# Designing a nanobody against a bacterial GIY-YIG protein

The target is a bacterial protein containing a GIY-YIG domain, a fold found in many nucleases.

Target sequence: MAEEKTWWLYIVETESGKLYTGITTDVDRRFHEHFDKNNSRGAKFFRSDPAKAVVYTEPCVDRADASKREYVVKKMSRLKKTQMIAGT

The site centers on strands carrying Trp8 and Lys52 to Pro59, flanked by helical residues including Val27, Asp28, Phe31, Met84 and Ile85. The binder is a 119-residue nanobody, numbered sequentially rather than by an antibody scheme.

Starting nanobody: QVQLVESGGGLVQAGGTLKLSCAASGSISSLLDMAWYRQAPGKQRELVASINRNGRAGYADSVKGRFTISKDNAENTLYLRMNSLKPEDTAVYYCKAMRASRGGLSTYWGQGTQVTVSS

Computed backbone of the complex, before any changes:
Amino acid sequence: MAEEKTWWLYIVETESGKLYTGITTDVDRRFHEHFDKNNSRGAKFFRSDPAKAVVYTEPCVDRADASKREYVVKKMSRLKKTQMIAGT
Amino acid sequence: QVQLVESGGGLVQAGGTLKLSCAASGSISSLLDMAWYRQAPGKQRELVASINRNGRAGYADSVKGRFTISKDNAENTLYLRMNSLKPEDTAVYYCKAMRASRGGLSTYWGQGTQVTVSS
């Protein structure tokens, strides 16, 4: 909890190829919460479509910045997200 | 496996400049982002700056405007240019890389390089 200065936007690819966007202060911890089917902290999204890998990370200056980015990225089409992940 | 080797630390007077380097080698084609962290005696390790594969950078408030993170993709080397150094910047600076892998995220740390800022 002492590390509230840095927030991350991240994208997880599922086993079926879907893309999940989230924000967190610790991408590794959050991914493992999603990955572990027995962990109630993981998003329900992954219960029927398991998390496979983190495919994108982006640093944000604070929680407000991360929330704005999350809103923008969640509204992107799949094509736009895929282009952002690939860097084109 | 990813190997990270830091260099460029040292002793500098307040107001001075240092440039840290972190050379990455090994299985580096799937790196997502790289970052600099620091740890002063008796404190927790804290994020200083990070940069993702698209070049988007983030900074801790305490270093904004003074430090610049950059990456040379051709040399797979991460840099931290530190200007206007203060005694409060004294710490061991660590390079971190995150690599995507099936079923997880692999995190790699360098050995650290000491930065000491005298008044």

Structures and effects alike come from a model's assessment of the interface, not from measurement. All mutations are in the binder. Each variant is built on and compared with the template, the best design so far, initially the starting nanobody.

## 1. Leu32Tyr, Arg102Lys and Gly103Leu

What happens when CDR1 gains Leu32Tyr and CDR3 gains Arg102Lys and Gly103Leu?

Prediction: The variant binds more weakly and cannot be placed reliably. In the template, Leu32 rests on target Val54 and Val55, Arg102 forms a salt bridge with target Glu15, and Gly103 hydrogen-bonds to target Lys52, backbone to backbone. Added bulk may disturb this fit, but no single mutation can be blamed.

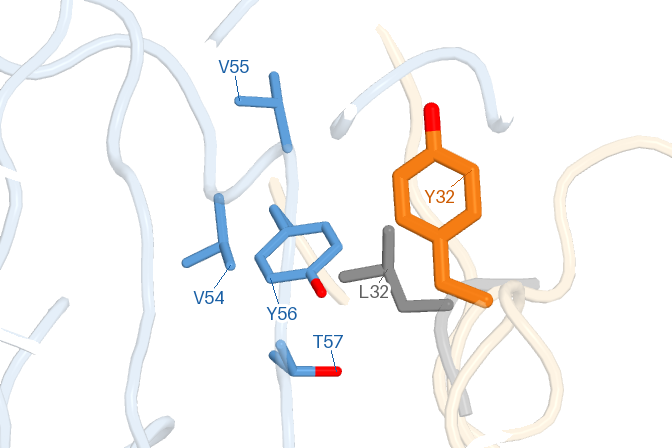
Leu32Tyr overlaid on the template's pose near target Val54 to Thr57, with the old side chain gray, the new one orange and target residues blue. Each close-up shows one of several predicted models, with close polar atoms joined by dashes; the text follows the consensus of the predictions, so the two can differ.

## 2. Asn54Ile and Arg102Ile

How do two isoleucines fare, Asn54Ile in CDR2 and Arg102Ile in CDR3?

Prediction: Together they strengthen binding and become the template. Position 54 trades a hydrogen bond to the target's Met84 backbone for packing against target Tyr56. Ile102 gives up the salt bridge but still touches target Lys52, without arginine's like charge. Binder Arg53 also gains a hydrogen bond to the target's Ile85 backbone. Nonpolar packing and reduced repulsion may both contribute.

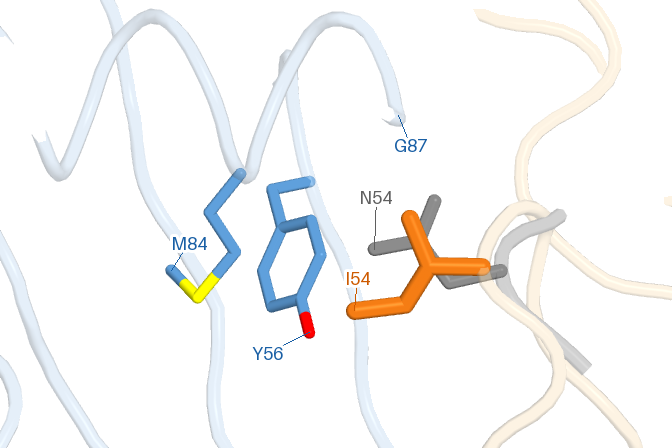
Asn54Ile with target Tyr56, Met84 and Gly87.

## 3. Asn52Met, Ser101Trp and Leu105Glu

What follows from Asn52Met in CDR2, with Ser101Trp and Leu105Glu in CDR3?

Prediction: A large loss results, with no dependable binding geometry. Asn52 hydrogen-bonds to the target's Tyr56 and Thr57 backbone, which methionine is poorly equipped to do. Glu105 may also be repelled by target Asp28, where leucine packs. Ser101 has little contact to lose.

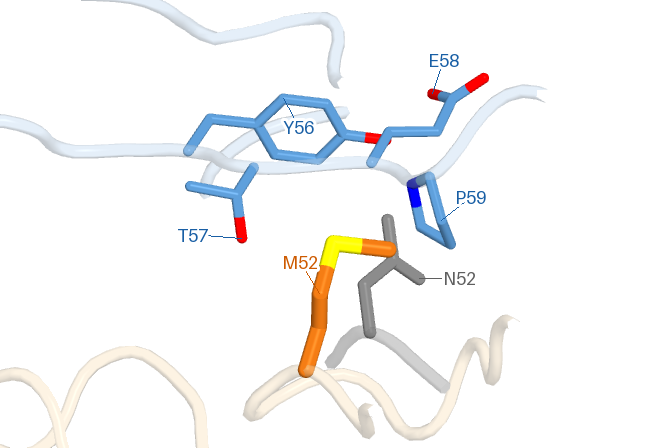
Asn52Met beside target Tyr56 to Pro59.

## 4. Met98Arg

What does Met98Arg do in CDR3?

Prediction: It strengthens binding greatly and joins the template. Met98 only grazes target Thr57, while arginine also brushes target Trp8, Val27 and Asp28. Binder Ser50 and Asn52 pick up packing on target Trp8 and Pro59, respectively. Attraction to Asp28 might help, but no salt bridge appears, and these light contacts hardly explain so large a gain.

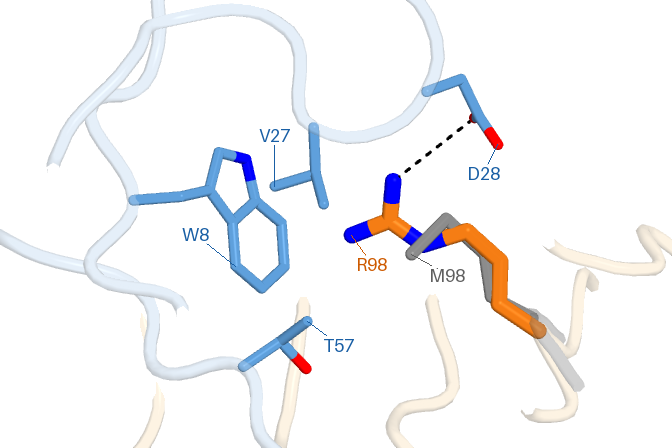
Met98Arg among target Trp8, Val27, Asp28 and Thr57.

## 5. Gly55Asp, Gly58Ala and Ser101Tyr

How does the interface respond to Gly55Asp and Gly58Ala in CDR2, plus Ser101Tyr in CDR3?

Prediction: The combination is computed to be favorable, and all three carry forward. Alanine's methyl group rests against target Pro59, which glycine scarcely reaches. Position 55 stays clear of the target, and 101 remains marginal. Binder Leu32 gains packing on target Tyr56 and a backbone hydrogen bond to target Thr57, although Leu105 leaves target Val27. Replacing glycines may steady CDR2, but the contributions are not separated.

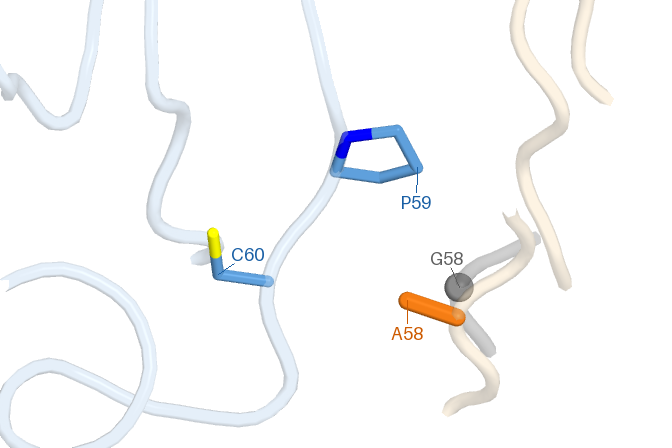
Gly58Ala next to target Pro59 and Cys60.

## 6. Asp33Phe

What is the effect of Asp33Phe in CDR1?

Prediction: Binding weakens sharply, and the model finds no convincing placement. Asp33 lies against target Trp8 and hydrogen-bonds to target Thr57. Phenylalanine cannot keep that bond and may be too large for the space, despite having an aromatic neighbor.

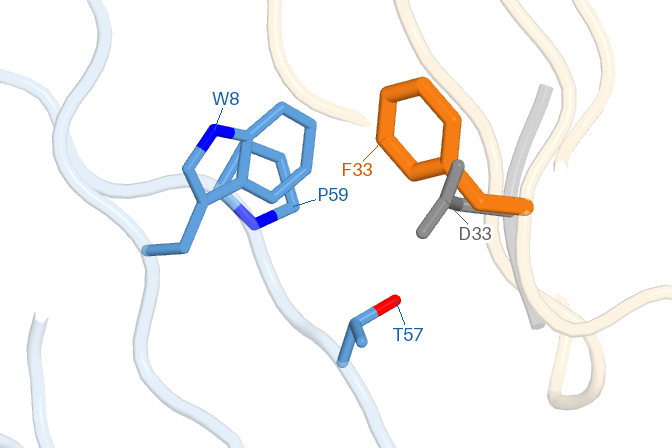
Asp33Phe with target Trp8, Thr57 and Pro59.

## 7. Leu32Phe, Gly103Tyr and Leu105Tyr

How do aromatic rings fare as Leu32Phe, Gly103Tyr and Leu105Tyr?

Prediction: They are strongly unfavorable together. Phe32 still covers target Val54 to Thr57 but lacks leucine's backbone hydrogen bond. Tyr103 keeps its backbone bond and reaches target Phe35, while Tyr105 exchanges target Phe31 for Val27. Binder Asp33 loses target Trp8, and Arg53 loses its bond to target Val55. The rings may displace central contacts while adding peripheral ones.

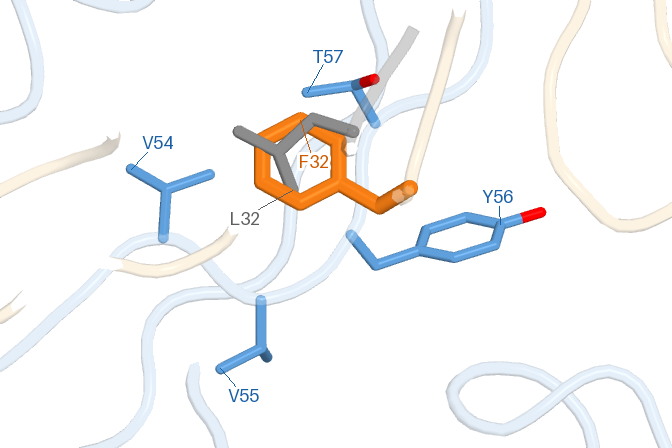
Leu32Phe against target Val54 to Thr57.

## 8. Asn52Trp

What does Asn52Trp alone do to CDR2?

Prediction: The variant binds far more weakly, and its position is uncertain. Asparagine's small amide hydrogen-bonds to target Tyr56 and Thr57 while fitting against target Glu58 and Pro59. An indole probably cannot reproduce that geometry. This isolated mutation suggests that Asn52Met could have contributed to the loss in variant 3.

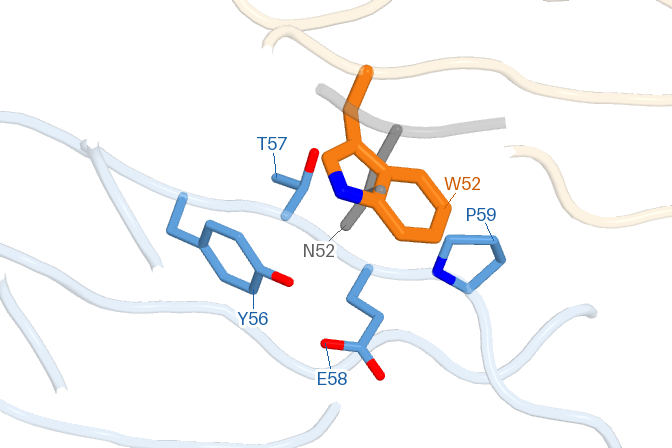
Asn52Trp beside target Tyr56 to Pro59.

## 9. Asp33Gly, Arg53Lys and Leu105Thr

What comes of shortening side chains through Asp33Gly, Arg53Lys and Leu105Thr?

Prediction: The loss is large. Gly33 gives up both target Trp8 and Thr57. Lys53 keeps arginine's hydrogen bond to the target's Ile85 backbone but not to Val55. Thr105 hydrogen-bonds to target Asp28 yet loses target Phe31. Each mutation removes a contact, so any could contribute.

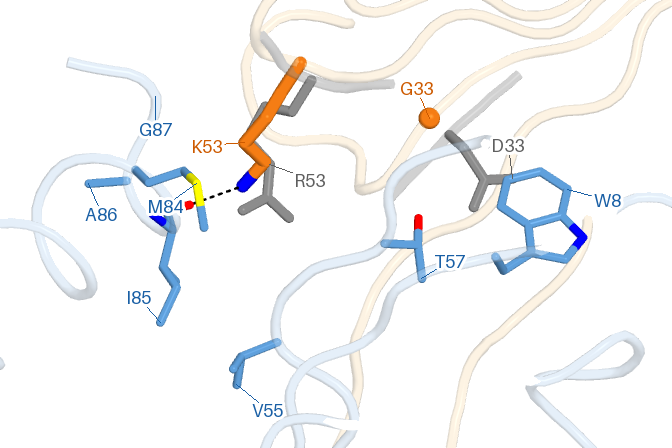
Arg53Lys and Asp33Gly with target Trp8, Val55, Thr57 and Met84 to Gly87.

## 10. Ile102Asp

What happens when Ile102Asp puts a negative charge in CDR3?

Prediction: Binding is essentially unchanged, and the template keeps isoleucine. Both side chains lie against target Lys52, and aspartate forms no salt bridge with it. Binder Leu105 shifts from target Phe31 to Val27. Position 102 apparently needs neither a hydrophobic side chain nor a complementary charge.

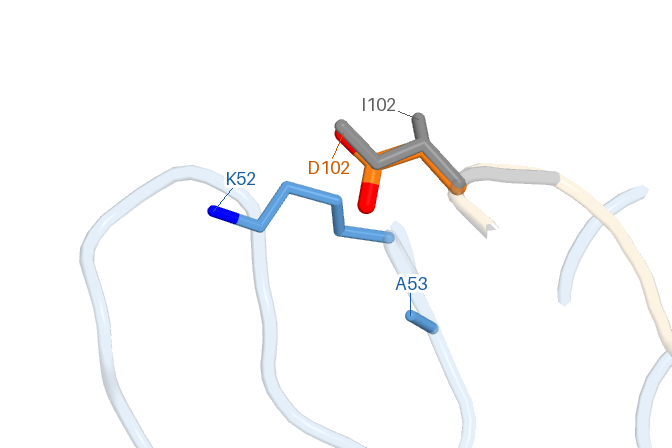
Ile102Asp near target Lys52 and Ala53.

## 11. Arg53Tyr and Arg98Leu

What if Arg53Tyr and Arg98Leu replace two arginines?

Prediction: The pair weakens binding greatly. Tyr53 preserves the hydrogen bonds to the target's Val55 and Ile85 backbones and adds packing, whereas Leu98 no longer brushes target Trp8 or Val27. Binder Leu32 and Asp33 both lose hydrogen bonds to target Thr57. Given variant 4, removing Arg98 is a plausible cause, though it is not isolated here.

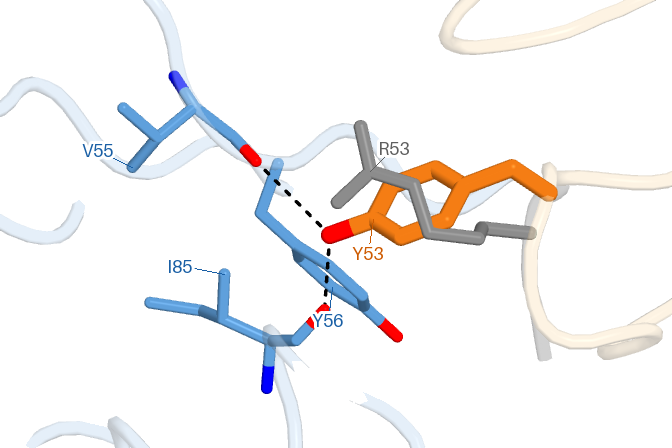
Arg53Tyr with target Val55, Tyr56 and Ile85.

## 12. Asp33Arg and Ile102Pro

How does the binder respond to Asp33Arg in CDR1 and Ile102Pro in CDR3?

Prediction: The changes are highly unfavorable, leaving no trustworthy model of the complex. Arginine reverses the charge and adds length where aspartate fits against target Trp8 and Thr57. Proline may also distort the loop beside target Lys52, where binder Gly103 makes its backbone bond.

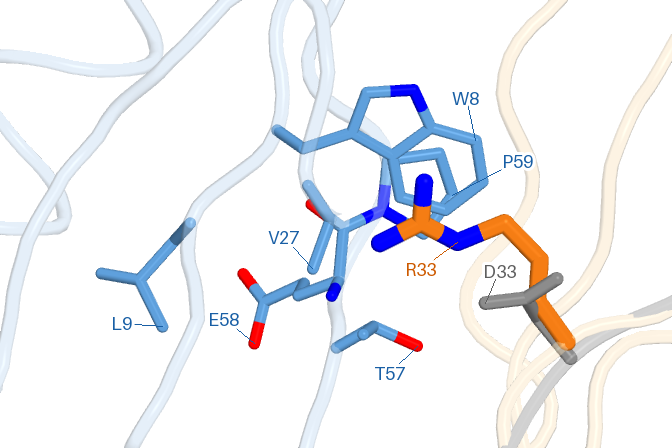
Asp33Arg overlaid on the template's pose, with target Trp8, Leu9, Val27 and Thr57 to Pro59.

## 13. Arg53Met, Ala100Met and Leu105Arg

What do Arg53Met, Ala100Met and Leu105Arg do together?

Prediction: The variant binds much more weakly. Met53 loses arginine's hydrogen bonds, and Arg105 abandons leucine's contacts with target Asp28, Phe31 and Val54. Met100 gains packing on target Val55, and binder Arg98 forms a salt bridge with target Asp28, but these apparently cannot compensate.

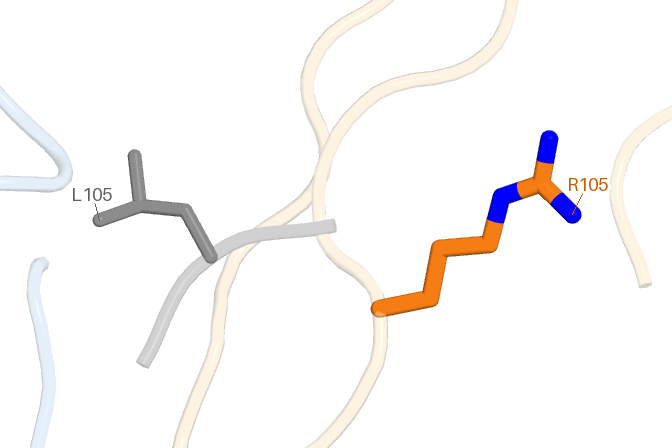
Leu105Arg with the old binder overlaid on the new pose and no target residue close enough to draw.

## 14. Arg56Tyr and Ala100Arg

What results from Arg56Tyr in CDR2 and Ala100Arg in CDR3?

Prediction: Binding weakens markedly, and the nanobody docks differently. Arg56 forms a salt bridge with target Glu58, whereas Tyr56 lies against target Val55 and Ile85. Position 100, previously just skimming target Val54, now pairs with target Glu58 and Asp65. Relocating the positive charge may draw the binder into a poorer orientation.

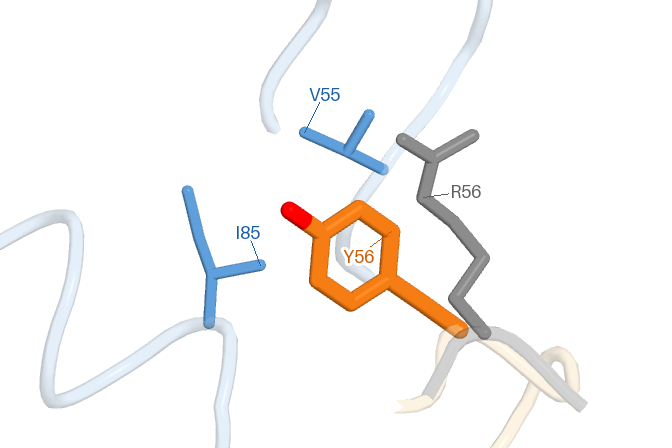
Arg56Tyr with target Val55 and Ile85, the old binder overlaid on the new pose.

## 15. Thr107Ser

What difference does Thr107Ser make in CDR3?

Prediction: The effect is about neutral, so the template retains threonine. Thr107 has no consistent target contact, and serine only grazes target Asp28. A methyl group at this edge seems to matter little.

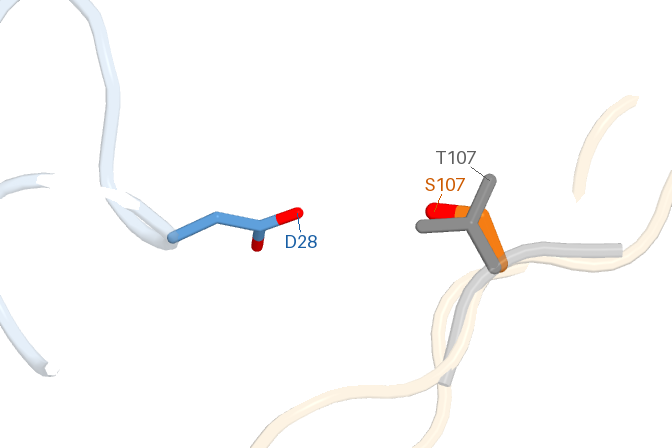
Thr107Ser near target Asp28.

## 16. Gly104Met and Leu105Tyr

How do the neighboring CDR3 mutations Gly104Met and Leu105Tyr fare?

Prediction: They bring a large loss. Met104, like glycine, hardly reaches target Phe31, and Tyr105 again exchanges that residue for target Val27. Binder Arg98 and Ala100 actually gain packing, so the contacts do not readily explain the result. The loop may need glycine's flexibility or leucine's shape.

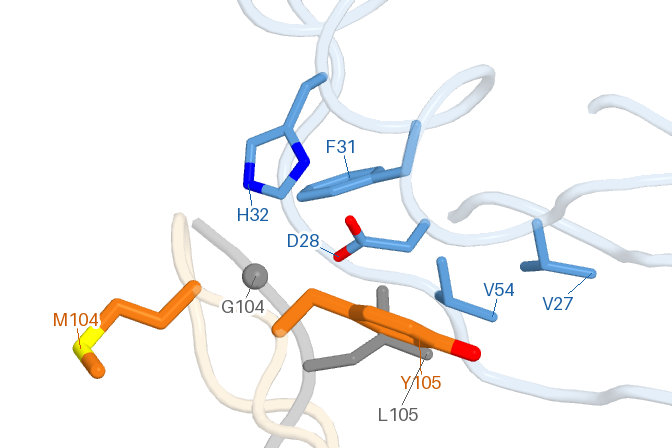
Leu105Tyr and Gly104Met with target Val27, Asp28, Phe31, His32 and Val54.

## 17. Arg53Ala, Ile54Thr and Arg98His

What is the combined effect of Arg53Ala, Ile54Thr and Arg98His?

Prediction: They are strongly unfavorable. Ala53 loses the hydrogen bonds to target Val55 and Ile85, Thr54 only brushes the target Tyr56 that isoleucine packs against, and His98 makes no lasting contact. The shorter side chains probably leave too much of the site unengaged.

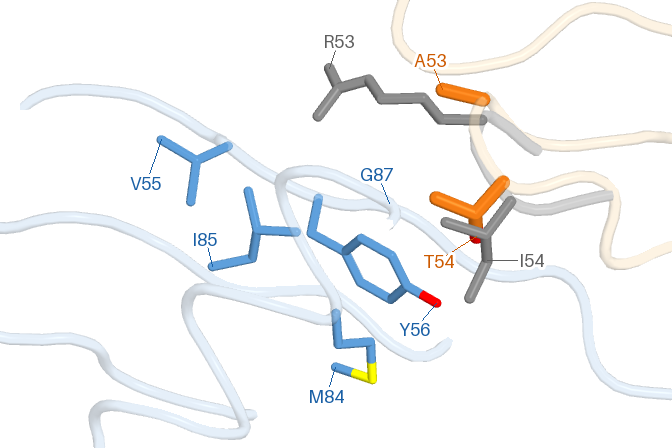
Ile54Thr and Arg53Ala with target Val55, Tyr56, Met84, Ile85 and Gly87.

## The final design and what the target wants

The best design is variant 5, carrying Asn54Ile, Gly55Asp, Gly58Ala, Met98Arg, Ser101Tyr and Arg102Ile. It is predicted to bind far more tightly than the starting nanobody, with a confidently modelled interface.

Final nanobody: QVQLVESGGGLVQAGGTLKLSCAASGSISSLLDMAWYRQAPGKQRELVASINRIDRAAYADSVKGRFTISKDNAENTLYLRMNSLKPEDTAVYYCKARRAYIGGLSTYWGQGTQVTVSS

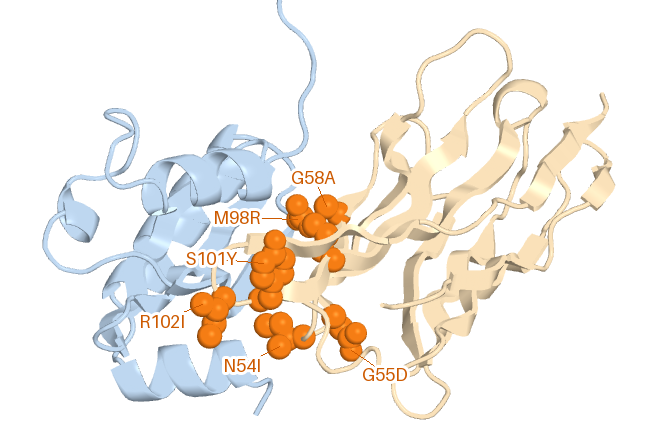
The final complex, with the target pale blue, the binder pale orange and side chains that differ from the start as orange spheres.

The predictions favor a close fit along the target's Val54 to Pro59 strand. Single mutations give the clearest support for Arg98, for Asp33 against target Trp8 and Thr57, and for Asn52 against target Tyr56 and Thr57. Positions 33 and 52 appear to need compact hydrogen-bonding side chains.

Evidence from combined mutations favors aliphatic packing by binder Leu32 on that strand, Ile54 on target Tyr56, Ala58 on target Pro59, and Leu105 on target Phe31 and Val54. It also supports keeping Arg53 for hydrogen bonds to the target backbone, Arg56 opposite target Glu58, and glycines at 103 and 104. Position 102 accepts isoleucine or aspartate, and 107 accepts threonine or serine.

The predictions argue against bulky residues at 33 and 52, replacing Arg98, and aromatic, polar or charged substitutes for Leu105, although that position never changes alone. Extra peripheral packing or a new salt bridge does not rescue a variant that gives up the central contacts.